# Mutating a minibinder against a Nocardia minor tail protein

The target, a minor tail protein from Nocardia (possibly one domain of it): MPHIFAGANAVLPSGMTKNGNSPMGAANTWATVAAWTADTTAYPGSVVSGDGLRPQSSDGGAQLSAAVVFAGGSMSGNYQARLVVTGTVVAIGAVVTGTSGTMTVTGTASVSPADTVTLEVFSTVQSAWQATVSGGASTYVRIA

The starting minibinder: DDEFGKDYGNRVANFYAPDYALQAQYDEETKTWSLKLWFKDRGEPIVLFSNLTLEQAKELFKKYAKILKALQ

Structure prediction before any mutation:
């Protein structure tokens, strides 16, 4: 398929939002956030594959971003999110401390339609005490 | 110390019982440690000690974790 816009060198924007609440996993481990809905209203053409977002086109310097809303912790914990492109960690967000809050992460990475962008989360507290990932549009992954 | 808080870069240590948890936690804003006791059915911890150095936090965490473990 020939490219219609020779000067368009950015990846087609894509997004997904979290479908329902979910636990984070064992303390002091990174766990993949599952259950996403493609945000095709805001980002036409977005595709979710398994637990991740597929780039719609290639970009050697795509801008990746994510936010994770979490709530309901029984004790204060330390929470982080990280972005993973086809098994490779490309960005890690700042620590958020509390029983609830929002983790954020941004980064730049080379992507192609063969890749899958996934989101992982980390909690310092045991599963029975930790917060849960909140579903909804405020928990998202985006490629731009 | 290699094991105190190492899962989060020496920023936290937790000891868990079924209904309570002992937590040593570093506060980036104050650059001090606290030792707190959390209860599963309560929203607020009991602060046992605050404004601790790392060495004080290690000593007190180990002491109180041992005491609490012996009471189980």
């Amino acid at each position: 398929m020939p490219h219609i816009f020779a000067g368009a060198n950015a990846v087609l924007p894509s997004g997904m939002t979290k479908n329902g609440n979910s636990p984070m996993g064992a303390a002091n481990t990174w766990a993949t956030v599952a259950a996403w809905t493609a945000d095709t209203t805001a980002y036409p053409g977005s595709v979710v594959s398994g637990d991740g977002l597929r780039p719609q086109s290639s970009d050697g310097g795509a801008q990746l971003s994510a936010a994770v809303v979490f709530a309901g912790g029984s004790m204060s914990g330390n929470y982080q999110a990280r972005l993973v492109v086809t098994g490779t960690v490309v960005a890690i967000g700042a620590v958020v401390t509390g029983t609830s809050g929002t983790m954020t992460v941004t980064g730049t990475a080379s992507v192609s339609p063969a890749d899958t962008v996934t989101l992982e989360v980390f909690s310092t507290v045991q599963s029975a005490w930790q917060a849960t990932v909140s579903g909804g549009a405020s928990t998202y992954v985006r490629i731009a | 110390d290699d094991e105190f808080g190492k899962d989060y870069g020496n920023r936290v240590a937790n000891f868990y019982a079924p209904d309570y948890a002992l937590q040593a936690q570093y506060d980036e804003e104050t650059k001090t440690w606290s030792l707190k006791l959390w209860f599963k059915d309560r929203g607020e911890p009991i602060v046992l000690f605050s404004n601790l150095t790392l060495e004080q936090a290690k000593e007190l965490f180990k002491k109180y974790a041992k005491i609490l473990k012996a009471l189980q």

The site centers on two stretches of the target, Met75 to Asn78 and Thr124 to Trp129, which mix hydrophobic side chains with accessible backbone groups. The binder meets them mainly with three strands and its first helix. All structures and outcomes here are computed, and none is measured. Mutated residues always belong to the binder.

## Variant 1

What do Tyr8→Glu, Tyr16→Arg and Trp38→Tyr do to the starting design? On the target, Tyr8 touches Asn78, Val95 and Thr124, while Trp38 covers Met75 and Ser76. Tyr16 lies among Met75, Val125, Gln126 and Trp129, hydrogen-bonding to the Gln126 backbone.

The mutations are predicted to impair binding severely. No reliable pose emerges, perhaps because three aromatic contacts change at once.

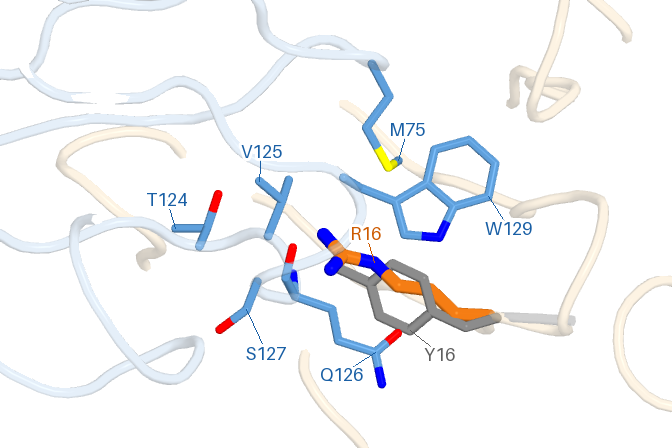
Tyr16→Arg overlaid on the earlier pose, with the old side chain gray, the new one orange and target residues, including Met75 and Trp129, blue. Here and below, any dashes link polar atoms that lie close in one sampled model; the description keeps to bonds found in a majority of the models.

## Variant 2

How does Tyr16→Phe fare with Gly5→Ser and Ala65→Val? Tyr16, on the first strand, bonds to target Gln126, while the two helical positions make no lasting contact.

This variant is predicted to impair binding. Phe16 keeps the packing but lacks the hydroxyl for that bond, a plausible cause. Binder Asp7 also loses its hydrogen bond to target Asn28.

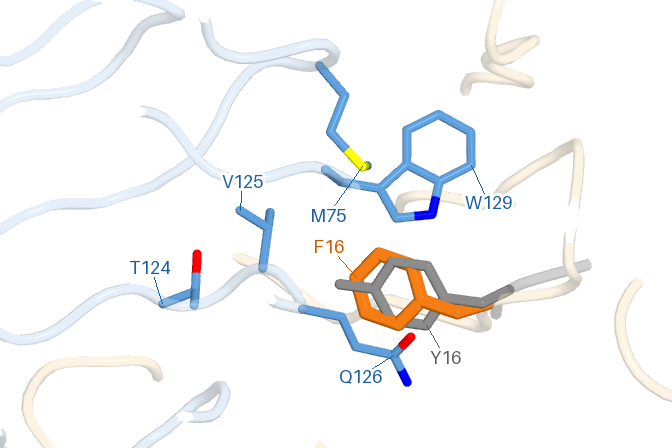
Tyr16→Phe beside target Gln126 and Trp129.

## Variant 3

What if Tyr16→Phe comes with Tyr8→Ala and Ala21→Gly? Both tyrosines contact the target, and Ala21, on the second strand, rests against target Met75 and Trp129.

Binding is predicted to be greatly impaired, with no convincing pose. Trimming all three side chains probably removes too much contact surface.

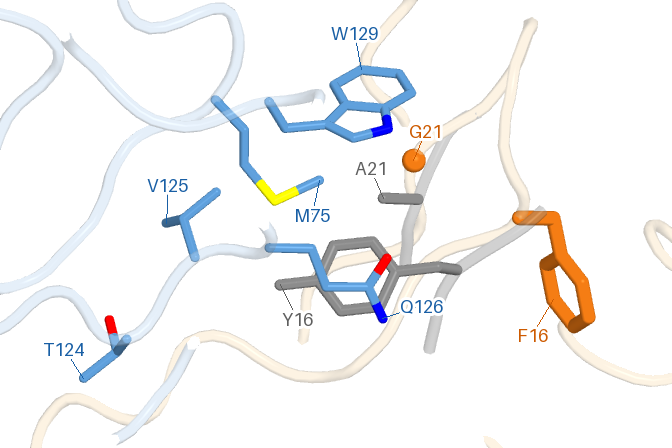
Tyr16→Phe and Ala21→Gly near target Met75 and Trp129.

## Variant 4

What follows from Tyr8→Val, Asn14→Val and Lys40→Asn? Tyr8 touches target Thr124, whose backbone bonds to Asn14. Lys40, in a loop, bonds to the backbone of target Ala128.

The set is predicted to impair binding sharply. The binder's placement becomes uncertain, possibly because valine's side chain cannot hydrogen-bond and asparagine lacks lysine's reach.

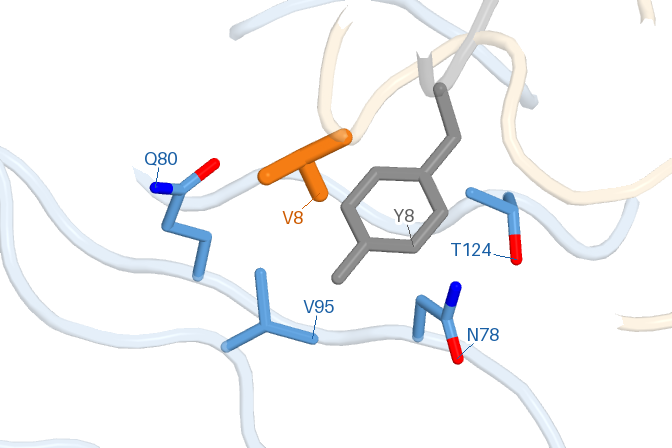
Tyr8→Val near target Asn78, Val95 and Thr124.

## Variant 5

What about Asp7→Glu, Tyr20→Phe and Arg42→Asn? Asp7 hydrogen-bonds to target Asn28, while the others graze target Trp129 and Ser74, respectively.

Predicted binding is essentially unchanged, and the starting design remains the current lead. Glu7 touches target Asn28 without the bond, suggesting that the bond matters little.

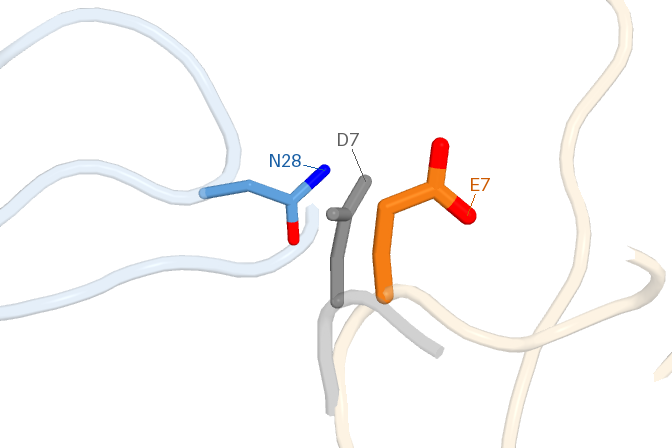
Asp7→Glu beside target Asn28.

## Variant 6

How do Tyr8→Phe, Val12→Glu and Asp41→Gly play out? Tyr8 and first-strand Val12 both lean on target Thr124, while Asp41 has no stable contact.

Together they are predicted to improve binding, and this variant becomes the current lead. Glu12 hydrogen-bonds to target Thr124 and to both the side chain and backbone of target Asn78. Phe8 and Gly41 make no lasting contact. The carboxylate's fit to this polar patch likely explains the gain, though no variant isolates it.

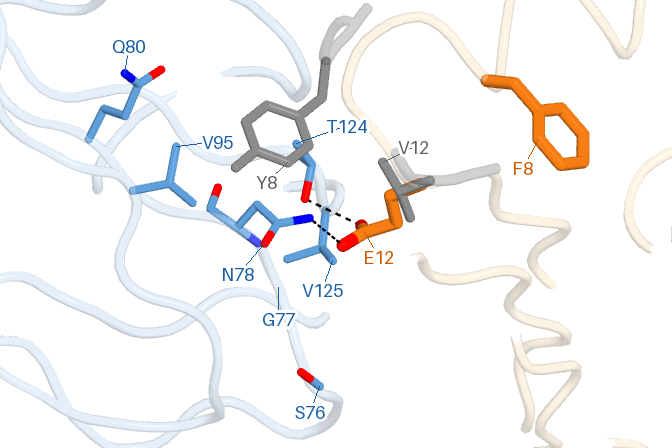
Val12→Glu and Tyr8→Phe near target Asn78, Val95 and Thr124.

## Variant 7

What happens with Glu12→Val, Tyr16→Arg and Trp38→Tyr? On the target, Glu12 bonds to Asn78 and Thr124, Tyr16 bonds to Gln126, and third-strand Trp38 covers Met75 and Ser76.

The combination is predicted to impair binding. The binder docks differently, with Arg16 bonding to the target backbone at Gly72, Ala128 and Gln130. These bonds apparently cannot replace the original ones.

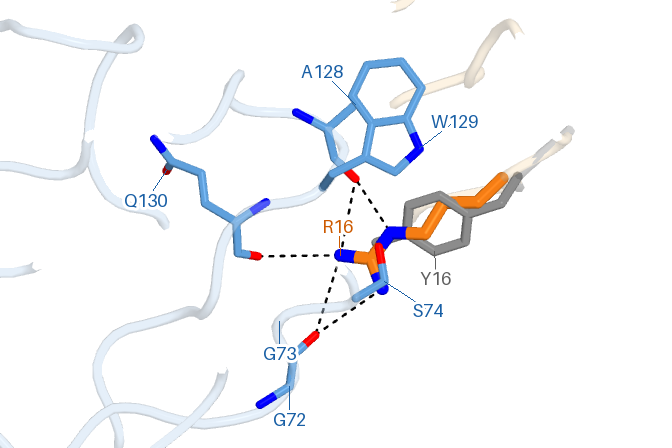
Tyr16→Arg near target Gly72, Ala128 and Gln130, with the old binder overlaid on the new pose.

## Variant 8

Where do Gly9→Pro, Ala17→Gly and Thr32→Ser take the design? Loop residue Ala17 brushes target Trp129, while Gly9 in the first helix and Thr32 on the third strand lack stable contacts.

They are predicted to improve binding, and all three join the current lead. None of the new residues holds onto the target, but binder Trp38 now also reaches target Trp129. A subtle backbone adjustment is possible, though the contacts do not reveal which mutation matters.

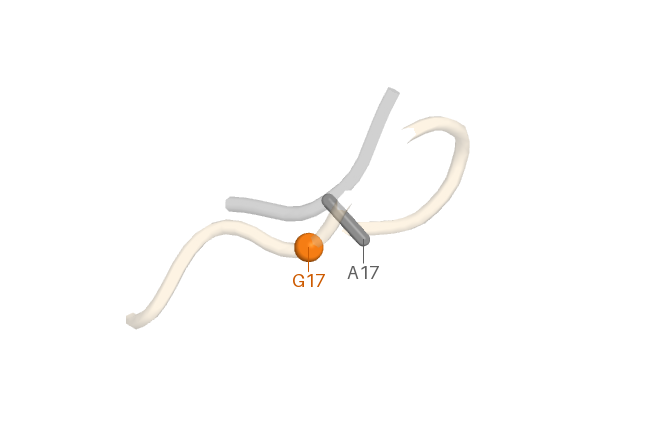
Ala17→Gly, with no target residue close enough to draw.

## Variant 9

What is the effect of Glu12→Lys, Ala21→Val and Phe39→His? On the target, Glu12 bonds to Asn78 and Thr124, Ala21 meets Met75 and Trp129, and Phe39 skims Trp129.

The prediction is badly impaired binding, without a dependable pose. Lysine cannot accept hydrogen bonds as glutamate does, and valine may crowd position 21.

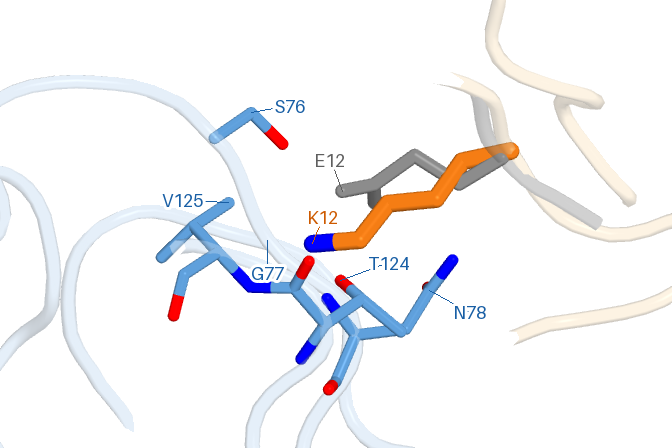
Glu12→Lys overlaid on the earlier pose, near target Asn78 and Thr124.

## Variant 10

How does the current lead respond to Pro9→Gly, Glu12→Val and Tyr16→Phe? Pro9 has no regular contact, while Glu12 and Tyr16 bond to target Asn78 and Gln126, respectively.

These mutations are predicted to impair binding greatly. Val12 and Phe16 still touch the target but lose their hydrogen bonds, the likely cost. Binder Asn10 also stops resting on target Thr124.

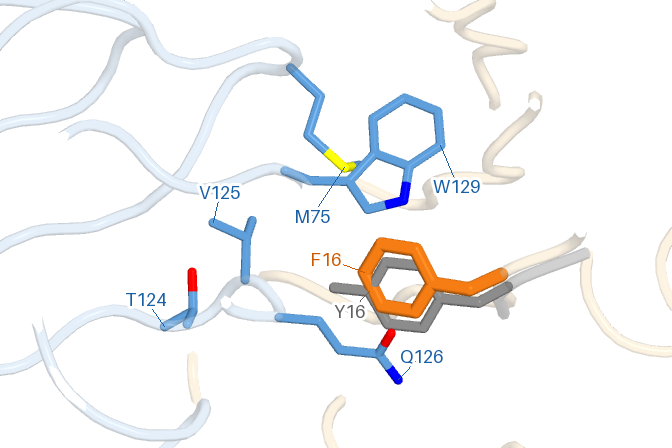
Tyr16→Phe among target Met75, Gln126 and Trp129.

## Variant 11

What comes of Tyr16→Trp, Gln23→Asn and Trp38→Tyr? All three original residues touch target Met75, and Gln23 bonds to the backbone of target Ser76.

Although conservative, the swaps are predicted to impair binding severely. No clear pose forms, hinting that side-chain size matters around the methionine.

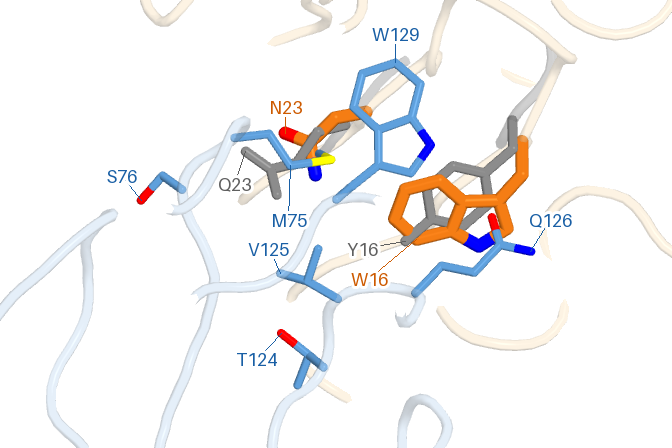
Tyr16→Trp and Gln23→Asn near target Met75 and Ser76.

## Variant 12

And Glu12→Leu, Tyr16→Phe and Gln25→Ile? The original residues hydrogen-bond to target Asn78, Gln126 and Ser76, respectively.

Predicted binding is heavily impaired, and the pose is unresolved. None of the new side chains can hydrogen-bond, which probably accounts for it.

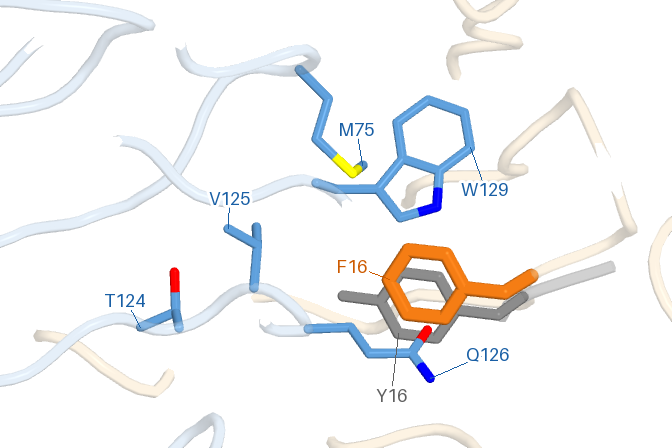
Tyr16→Phe near target Val125 and Gln126.

## Variant 13

What do Asn10→Glu, Tyr16→Arg and Trp38→Tyr bring? Asn10, in the first helix, bonds to target Asn28 and Asn78 and lies against target Phe122 and Thr124. Both aromatics meet target Met75 and Trp129.

This trio is predicted to impair binding strongly. No trustworthy pose appears, and the new charges may suit these partly hydrophobic surroundings poorly.

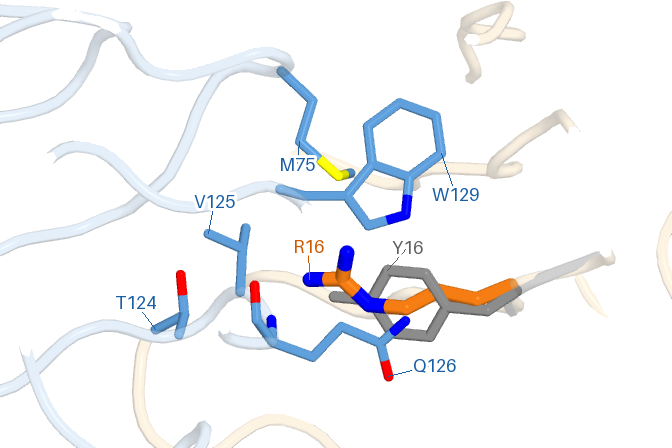
Tyr16→Arg overlaid on the earlier pose, near target Met75 and Trp129.

## Variant 14

How about Gly5→Leu, Glu12→Met and Trp38→Phe? Gly5 has no lasting contact, Glu12 bonds to target Asn78 and Thr124, and Trp38 spans target Met75, Ser76 and Trp129.

A large impairment of binding is predicted. Met12 packs without hydrogen bonds, Phe38 reaches only target Met75, and binder Tyr16 loses that methionine. Both the polar and the packing losses probably contribute.

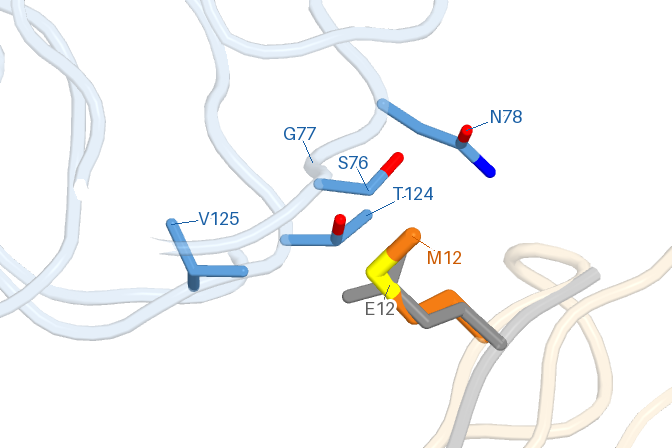
Glu12→Met near target Gly77, Asn78 and Thr124.

## Variant 15

What if Pro18→Ile accompanies Glu12→Met and Trp38→Phe instead? Glu12 and Trp38 have the contacts just described, while Pro18 sits in a loop without a steady partner.

This too is predicted to impair binding greatly. Met12 touches only target Gly77 and Phe38 only target Met75, pointing to the shared pair as the likely cause.

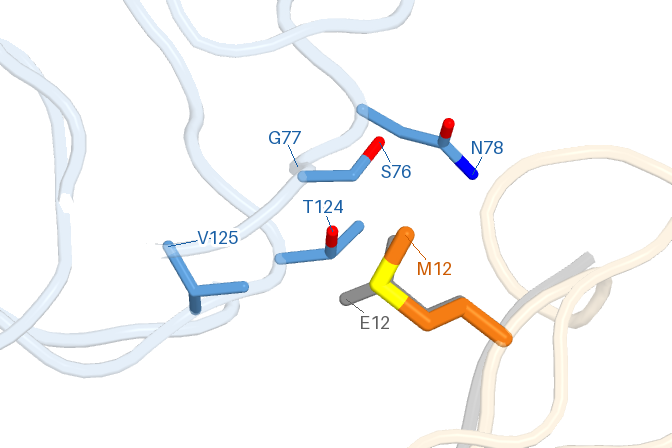
Glu12→Met beside target Gly77 and Asn78.

## Variant 16

What results from Arg11→Gly, Glu12→Val and Tyr16→Phe? Arg11 grazes target Asn78, Glu12 bonds to it, and Tyr16 bonds to target Gln126.

Binding is predicted to be sharply impaired, with no settled pose. As in variant 10, removing both the carboxylate and the hydroxyl is a plausible reason.

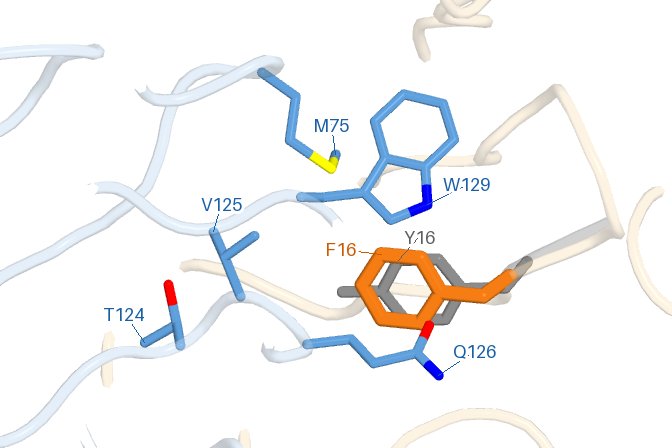
Tyr16→Phe near target Met75 and Gln126.

## Variant 17

How do Asn14→Leu, Tyr16→Gln and Gln25→Tyr fare? The original strand residues bond to target Thr124, Gln126 and Ser76, respectively.

They are predicted to impair binding severely. The binder cannot be placed reliably, perhaps because it loses the ring at 16 along with well-positioned amides.

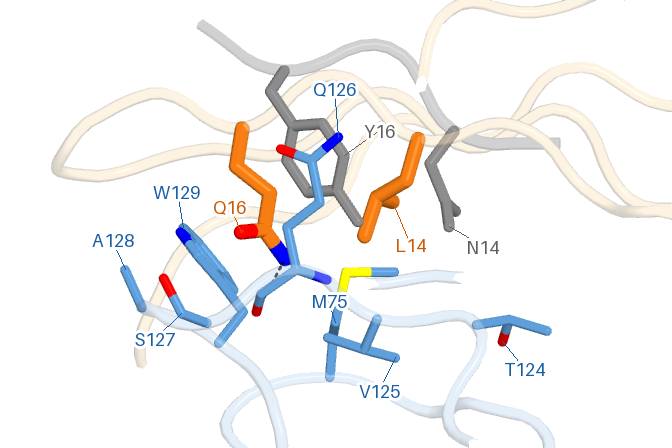
Tyr16→Gln and Asn14→Leu near target Thr124, Gln126 and Trp129.

## Variant 18

What happens under Glu12→Lys, Tyr16→Trp and Gln25→Asp? The outgoing side chains bond to target Asn78, Gln126 and Ser76, in that order.

The variant is predicted to impair binding drastically and yields no credible pose. The reversed charge at 12, bulkier ring at 16 and shorter reach at 25 could each contribute.

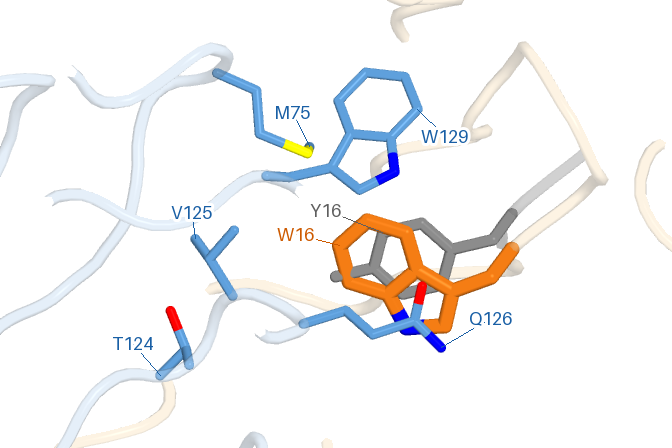
Tyr16→Trp beside target Met75, Gln126 and Trp129.

## Variant 19

What do Glu12→Leu, Asn14→Leu and Lys40→Tyr change? Glu12 and Asn14 both bond to target Thr124, and Lys40 to target Ala128.

Predicted binding is greatly impaired. The pose shifts, leaving Leu12 scarcely in contact, Leu14 on target Met75 and Tyr40 on target Trp129. Hydrophobic contact seems a poor substitute for the hydrogen bonds that align the binder.

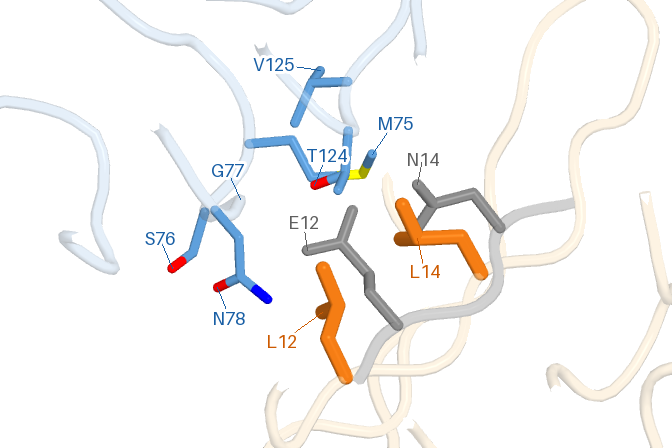
Glu12→Leu and Asn14→Leu near target Met75, Asn78 and Thr124.

## What does this target want?

Variant 8 is the best design overall, with predicted binding far better than at the start. It carries Tyr8→Phe, Gly9→Pro, Val12→Glu, Ala17→Gly, Thr32→Ser and Asp41→Gly.

Its sequence: DDEFGKDFPNREANFYGPDYALQAQYDEETKSWSLKLWFKGRGEPIVLFSNLTLEQAKELFKKYAKILKALQ

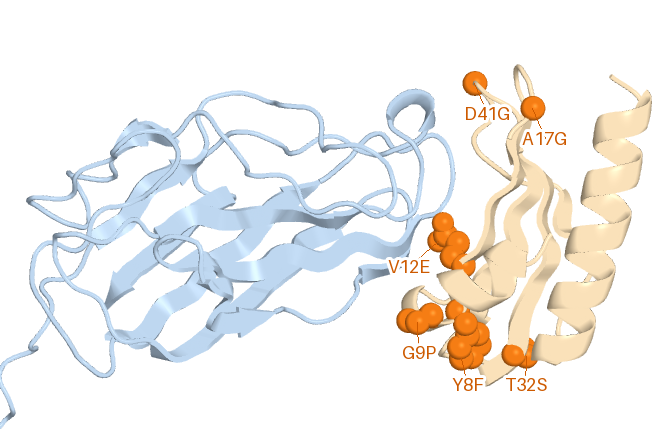
The final complex, with the target pale blue, the binder pale orange and side chains that differ from the start as orange spheres.

The predictions favor a hydrophobic center around target Met75 and Trp129, formed by the binder's large Trp38, small Ala21 and Tyr16, whose hydroxyl also reaches the target backbone at Gln126.

Around that center they favor polar side chains. Binder Glu12 offers a carboxylate to target Asn78 and Thr124, and binder Asn10 bonds to target Asn28. Binder Asn14 and Lys40 hold the target backbone at Thr124 and Ala128, while binder Gln23 and Gln25 engage target Ser76.

Because the mutations come in groups, preferences at single positions are inferences. With that caution, the predictions argue against hydrophobic or positive residues at 12, replacing the tyrosine at 16, smaller rings at 38, and trading the surrounding hydrogen bonds for hydrophobic bulk.